# Side-chain swaps in a minibinder against a Rhodocyclales DUF6129 protein

The binder covers a patch of strands, a neighboring loop and a few charged helix residues on its target, a DUF6129 domain-containing protein from Rhodocyclales. All structures and binding effects described here come from computation, not measurement.

Target sequence: MIEAALLAKVMGQVSSRPQIADDELVRHLRATFPGVHFSVCSDDDMPPKLPAAAGNDYCRLYYVDSGDHCLKLTTDAAAATGLVVALCDQDEP

Starting 65-residue binder: SENEKWLVIIDPEDNGFFIAPMSDARGYKEGPTVRIFGFRLIVLAIAKSKEEAKKLLEEFIKKFQ

A model of the two together, with the target as the first chain:
């Protein structure tokens, strides 16, 4: 179960750290929100037809269900055990 | 597809064991590590089907208990 308030907090953490390396961001998120299975990637890596759970100018968030030992994406917040943080607009060095 | 290979994987920072279809591992060249939806994972086995991957996963979990 991942609540909407958590989505907003995660997006705030991402937007406040625009130059953070992906590995550092994932470690920060896992430490800040324990019990949530985070990853970080480019939004270009996500399936194009999958609706994001939330988004802003900096990222889109997608639910992960890693229950029953199968790692998969879901649109069901009640089934979600984690989040993919898919970063947007990474043209600048 | 029904003939798609599946991966038996571990997230080393979470110590979690999972399976996933190889189609989710874009660009994977059957090496020891893989990225799936941004997760950095270690490949324990490549299975010929989901059913085989589940069986192998159960065997790995038993060995680490």
């Amino acid at each position: 179960m991942i609540e909407a308030a958590l989505l907003a907090k995660v997006m705030g953490q991402v937007s406040s750290r625009p130059q953070i390396a992906d590995d550092e961001l994932v470690r920060h998120l896992r430490a800040t929100f324990p019990g949530v299975h985070f990853s970080v990637c480019s939004d270009d890596d996500m399936p194009p037809k999958l609706p994001a759970a939330a988004g802003n100018d900096y990222c889109r968030l997608y639910y992960v269900d890693s229950g029953d030992h199968c790692l998969k994406l879901t649109t069901d917040a009640a089934a979600a055990t984690g989040l993919v943080v898919a970063l947007c607009d990474q043209d600048e060095p | 597809s029904e003939n798609e290979k599946w991966l038996v994987i571990i997230d080393p920072e979470d110590n979690g064991f999972f399976i996933a279809p190889m189609s989710d591992a874009r660009g994977y060249k059957e090496g020891p590590t893989v990225r799936i939806f941004g997760f950095r994972l270690i490949v324990l086995a490549i299975a010929k089907s989901k059913e085989e991957a589940k069986k192998l996963l159960e065997e790995f979990i038993k060995k680490f208990q």

The binder's second strand pairs with the target loop at H69 and L71, while F39, on its fourth strand, rests against the target's strands. Below, residues belong to the binder unless marked as the target's. Each variant is made from the best design so far, the parent, and its swaps are kept only if it scores higher.

## F to Y at position 17, F to L at 18, F to M at 37

On the second strand, F17 makes a backbone hydrogen bond to target H69, and F18 lies against target H37, S66, H69 and L71. Loop residue F37 contacts target S39 and L73.

The variant scores far below the parent, and no reliable complex is predicted. Removing two aromatic rings may leave the interface underfilled.

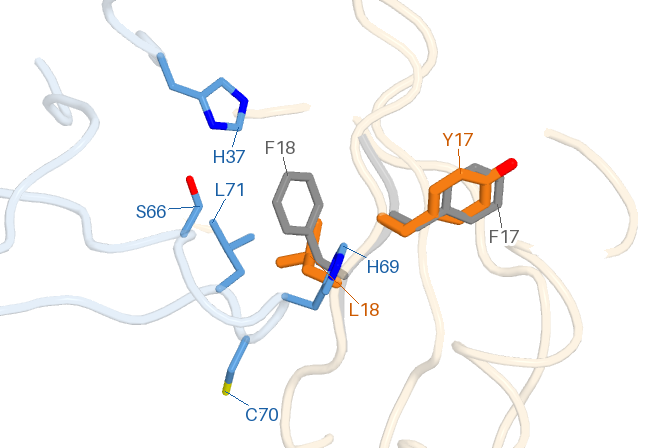
Y17 and L18 overlaid on the parent's pose near target H37, H69 and L71, with old side chains gray, new ones orange and target residues blue. Throughout, dashed lines are the polar contacts of just the one model drawn; only those that persist from model to model count as bonds in the text.

## E to A at position 13, F to L at 37, L to M at 57

Loop residue E13 grazes target R27 and R30, F37 leans on target L73, and helix residue L57 meets target H69.

These swaps are predicted to be very damaging. L37 and M57 still reach the target, but W6 and I19 leave target C70, and I19 loses its backbone bond to target L71. The loosened strand pairing may explain the drop.

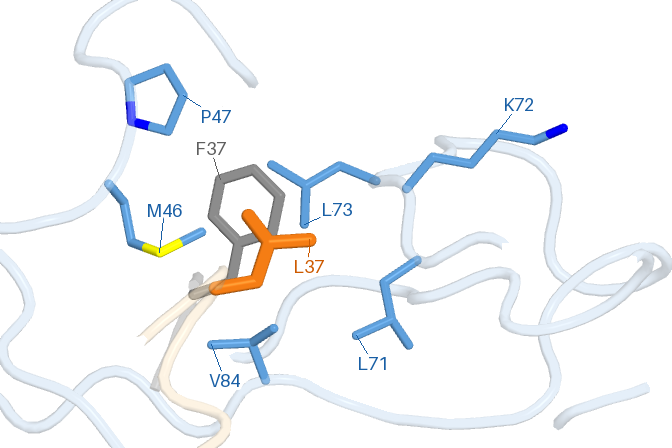
F to L at position 37, beside target L71, K72 and L73.

## I to M at position 19, F to W at 39, L to V at 57

I19 pairs with the target loop and touches target C70, while L57 meets target H69. F39 nestles among target H37, F38, S39, V64 and L71.

By the score, the result is far inferior. M19 and V57 preserve their contacts, but W39 trades target H37, F38 and L71 for V84, and F18 loses target H37 and L71. The larger ring probably fits poorly.

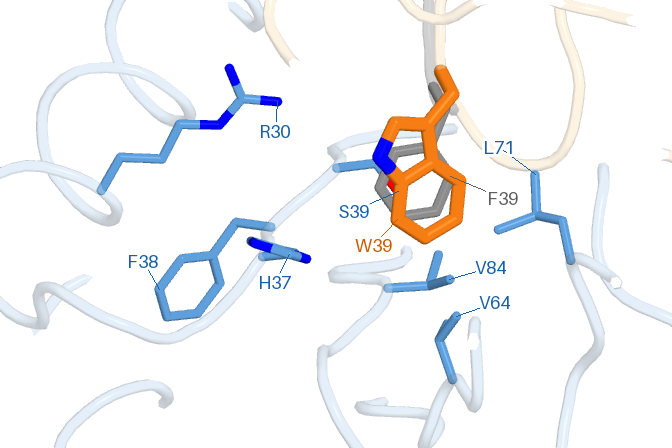
F to W at position 39, near target S39, V64 and V84.

## I to L at position 9, D to S at 11, F to E at 37

On the first strand, I9 brushes target L71, while D11 forms a salt bridge with target R30 and a hydrogen bond with target H37. F37 covers target L73.

This combination scores far lower and yields no dependable pose. A carboxylate beside the target's leucine is one plausible cost.

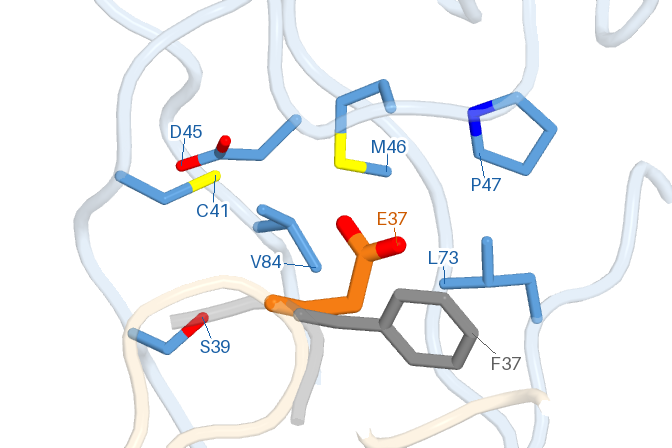
F to E at position 37, overlaid on the parent's pose near target D45 and L73.

## D to E at position 11, R to E at 26, F to W at 39

D11 pairs with target R30, loop residue R26 pairs with target D45, and F39 sits on the target's strands.

Heavy damage is predicted, and the binder's placement is uncertain. Tryptophan may again be too bulky, and E26 could repel target D45.

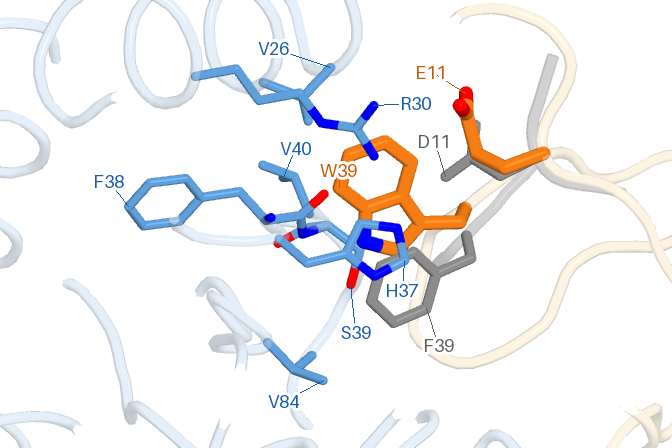
W39 and E11 overlaid on the parent's pose near target R30, H37 and S39.

## I to E at position 19, R to K at 35, G to L at 38

I19 rests on target C70. Third-strand R35 skims target V40, and loop residue G38 lightly touches target S39, V40 and C41.

The variant falls far below the parent, with no convincing pose. Partly burying a charge at 19, or crowding a loop that may need glycine's flexibility, could be responsible.

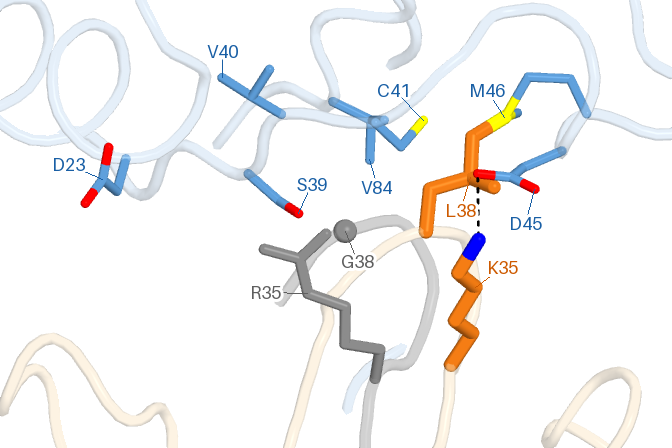
The swaps to L38 and K35, near target S39, V40 and C41.

## D to E at position 14, F to K at 18, L to A at 41

Loop residue D14 grazes target R30 and H37. F18 presses against target H37 and the target loop, where fourth-strand L41 just reaches target L71.

This set scores far worse and leaves the binding mode unresolved. Lysine likely substitutes poorly for a flat, nonpolar ring.

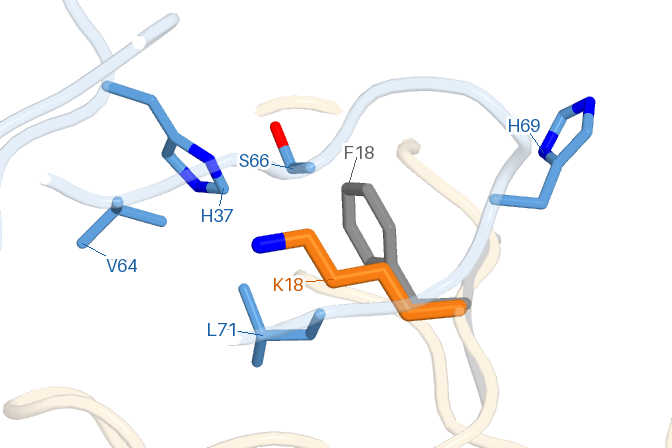
F to K at position 18, overlaid on the parent's pose near target H37, H69 and L71.

## I to S at position 19, R to K at 35, L to Q at 57

I19 and L57 cover target C70 and H69 respectively, and R35 skims target V40.

The swaps are predicted to be strongly damaging. S19 retains the strand pairing and Q57 hydrogen-bonds to the backbone of target H69, but neither S19 nor W6 covers target C70, and D11 loses its salt bridge. Hydrogen bonds apparently cannot replace nonpolar packing here.

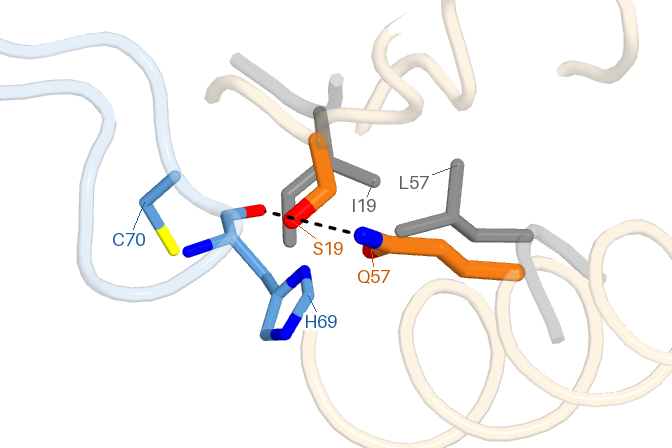
The swaps to S19 and Q57, beside target H69 and C70.

## D to S at position 11, R to D at 40, L to A at 41

D11 and fourth-strand R40 form salt bridges with target R30 and D23 respectively. L41 brushes target L71.

The variant is far inferior by the score and cannot be placed reliably. D40 may repel target D23, while the small A41 may weaken the binder's fold.

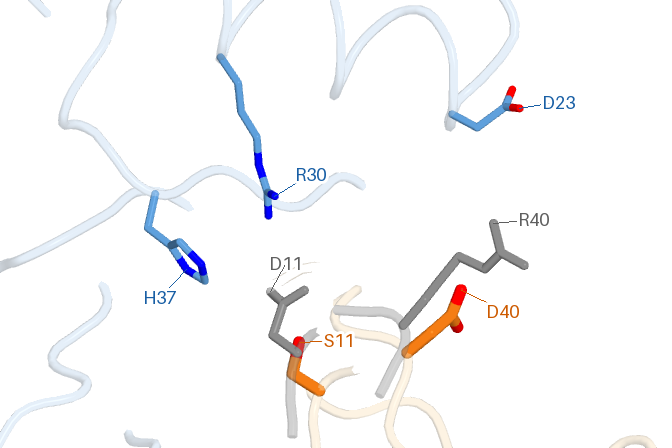
The swaps to S11 and D40, with target D23, R30 and H37.

## F to D at position 18, R to A at 26, I to E at 36

F18 lies against target L71 and its neighbors, and third-strand I36 grazes that same leucine. R26 pairs with target D45.

The score drops steeply, and no trustworthy pose emerges. Two acids near the target's leucine would probably be costly to strip of water.

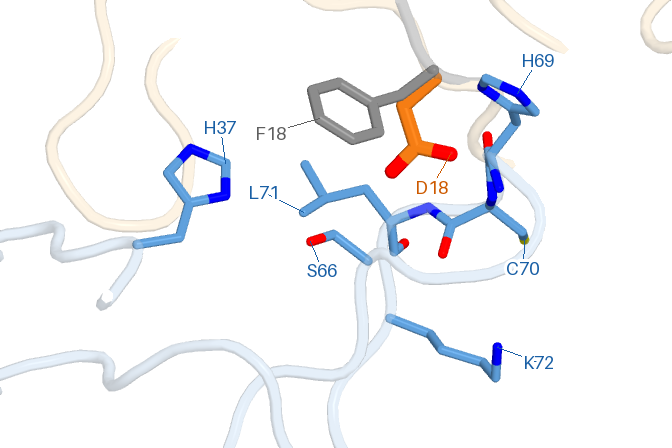
F to D at position 18, overlaid on the parent's pose near target H37, H69 and L71.

## D to E at position 14, F to Y at 18, R to P at 40

D14 lightly touches target R30 and H37, F18 spans target H37 and the target loop, and R40 pairs with target D23.

This variant scores below the parent. E14 takes over target R30 from D11 and target H37 from residue 18, while P40 makes no lasting contact. Proline is the likeliest culprit, since it removes a salt bridge and tends to disrupt strands.

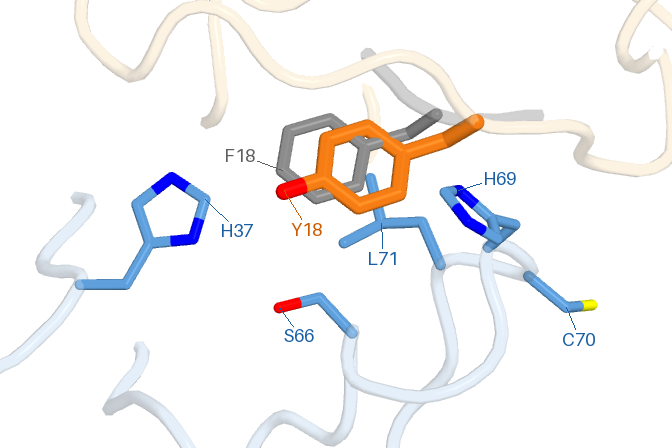
F to Y at position 18, near target S66, H69 and L71.

## D to N at position 11, R to Q at 26, L to F at 57

D11 and R26 complement the charges of target R30 and D45, and L57 touches target H69.

The predicted damage is large, with no settled pose. Neutral amides cannot form salt bridges and phenylalanine might crowd the target loop, but these effects cannot be separated.

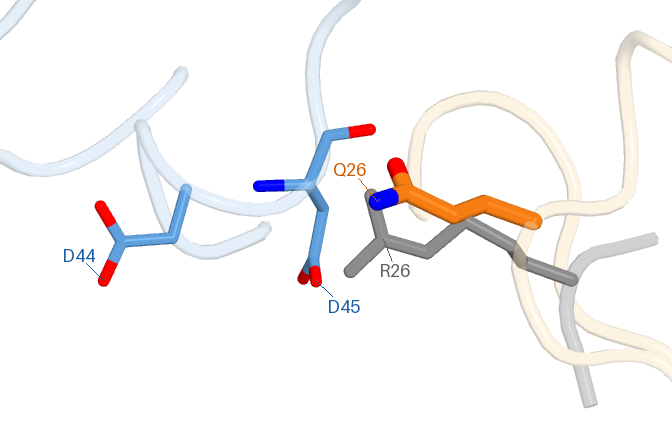
R to Q at position 26, near target D44 and D45.

## M to F at position 22, R to K at 26, K to R at 55

R26 bridges to target D45. Neither M22, in a loop, nor K55, in the helix, steadily touches the target.

By the score, this variant is inferior. None of the new residues holds a target contact. The lost bridge may contribute, as may changes within the binder.

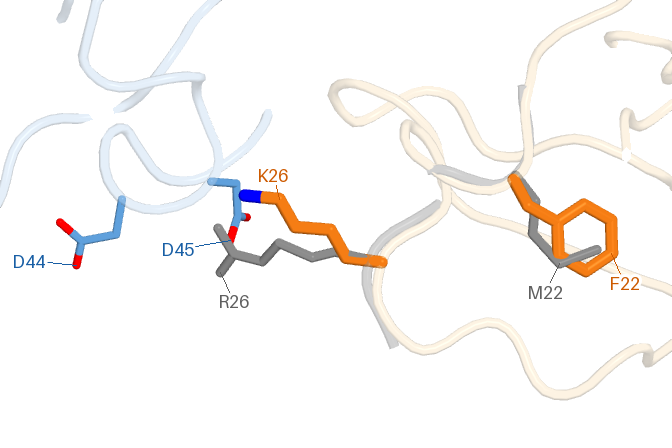
The swaps to K26 and F22, with target D44 and D45.

## D to E at position 11, G to H at 38, F to H at 39

D11 engages target R30 and H37, G38 skims a target strand, and F39 reaches target F38, V64 and L71, among others.

The result scores far below the parent and lacks a credible pose. Histidine may be too polar at 39 or too large at 38.

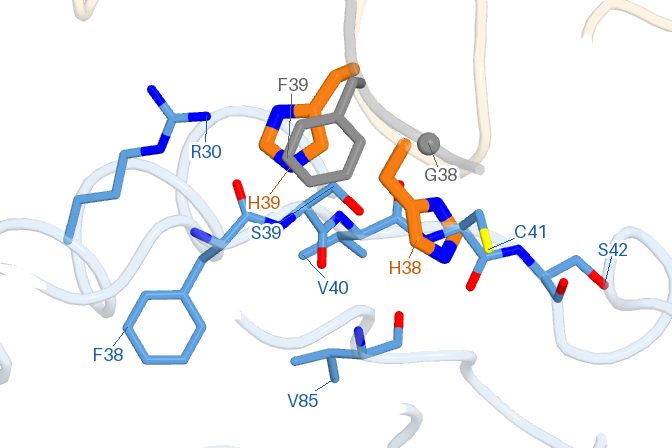
Binder H38 and H39 overlaid on the parent's pose near target F38, S39 and V40.

## F to Y at position 18, G to A at 27, R to K at 40

F18 contacts target H37, S66, H69 and L71, and R40 pairs with target D23. Loop residue G27 has no stable target partner.

The swaps are predicted to be tolerated, scoring about level with the parent, and are not kept. K40 preserves the salt bridge. Y18 loses target L71, but I36 now covers it. Conserving the ring and the charge seems sufficient.

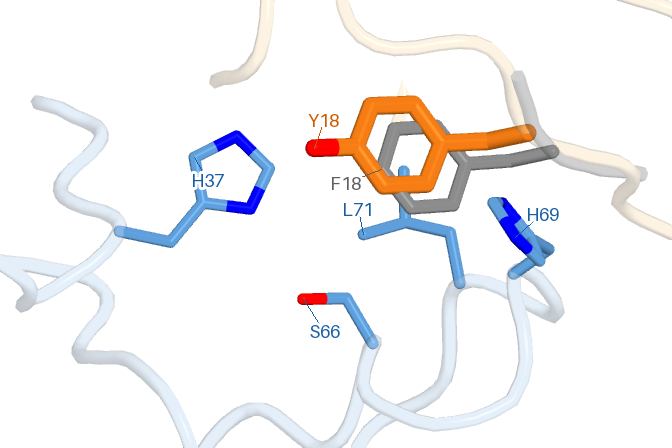
F to Y at position 18, beside target H37, S66 and H69.

## G to E at position 16, F to Y at 18, R to K at 26

Second-strand G16 makes no lasting target contact. F18 sits between target H37 and the target loop, and R26 pairs with target D45.

The variant scores above the parent and replaces it. Y18 retains the old ring's partners, E16 grazes target H69, and I61 now rests on that histidine. K26 loses the bridge, which therefore looks dispensable. Fuller coverage of target H69 may help, though no single swap can be credited.

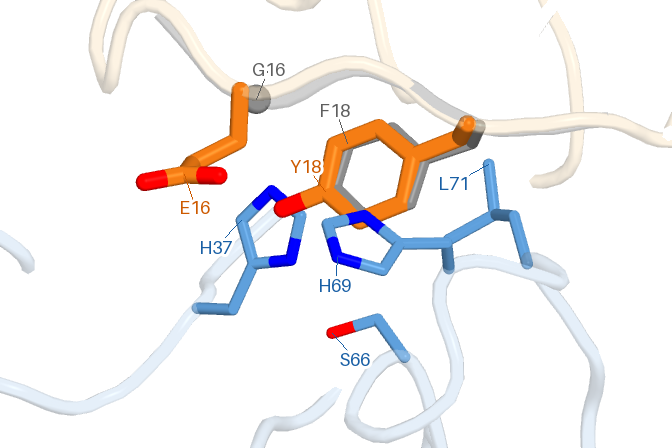
The swaps to Y18 and E16, near target H37, S66, H69 and L71.

## D to L at position 14, P to Q at 21, K to Y at 54

In the new parent, D14 only brushes target R30 and H37. Second-strand P21 and helix residue K54 have no steady target partners.

These swaps are predicted to be advantageous, and all are kept. L14 lies against target H37 and Y54 hydrogen-bonds to the backbone of target D68, while Q21 makes no lasting contact. D11 loses both its partners and I61 leaves target H69, but E13 picks up target R30 and F37 adds target K72. The new packing and polar contacts plausibly outweigh the losses.

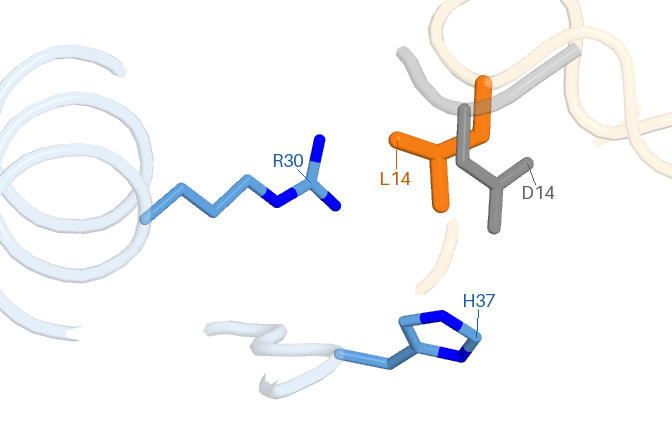
D to L at position 14, beside target R30 and H37.

## What this target wants from a binder

The best design overall carries L14, E16, Y18, Q21, K26 and Y54. It scores above the start, and its interface is predicted with confidence.

Its sequence: SENEKWLVIIDPELNEFYIAQMSDAKGYKEGPTVRIFGFRLIVLAIAKSKEEAYKLLEEFIKKFQ

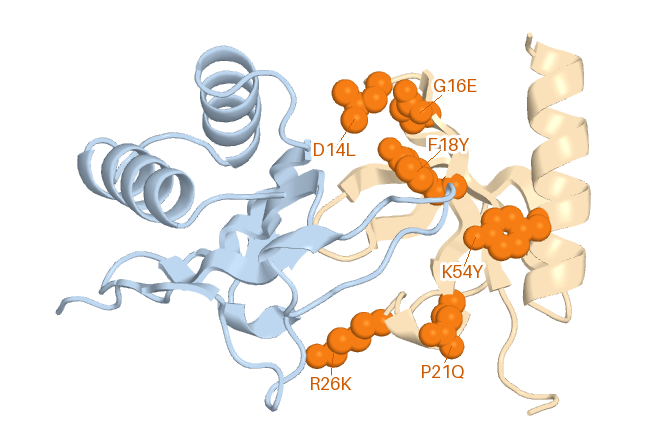
The whole complex, with the target pale blue, the binder pale orange and side chains that differ from the start as orange spheres.

The predictions favor a strand paired with the target loop at H69 and L71, surrounded by mostly nonpolar side chains: F or Y at 18, phenylalanine at 37 and 39, W6 and I19 over target C70, and L57 against target H69. At the rim, they favor R or K at 40 for target D23 and an acid within reach of target R30. Leucine at 14 and tyrosine at 54 appear to extend the interface, although they were only tried together.

The predictions argue against charges at 18, 19 or 37, serine at 19, tryptophan or histidine at 39, bulky replacements for G38, and aspartate or proline at 40. Each warning is an inference, because every swap came with others.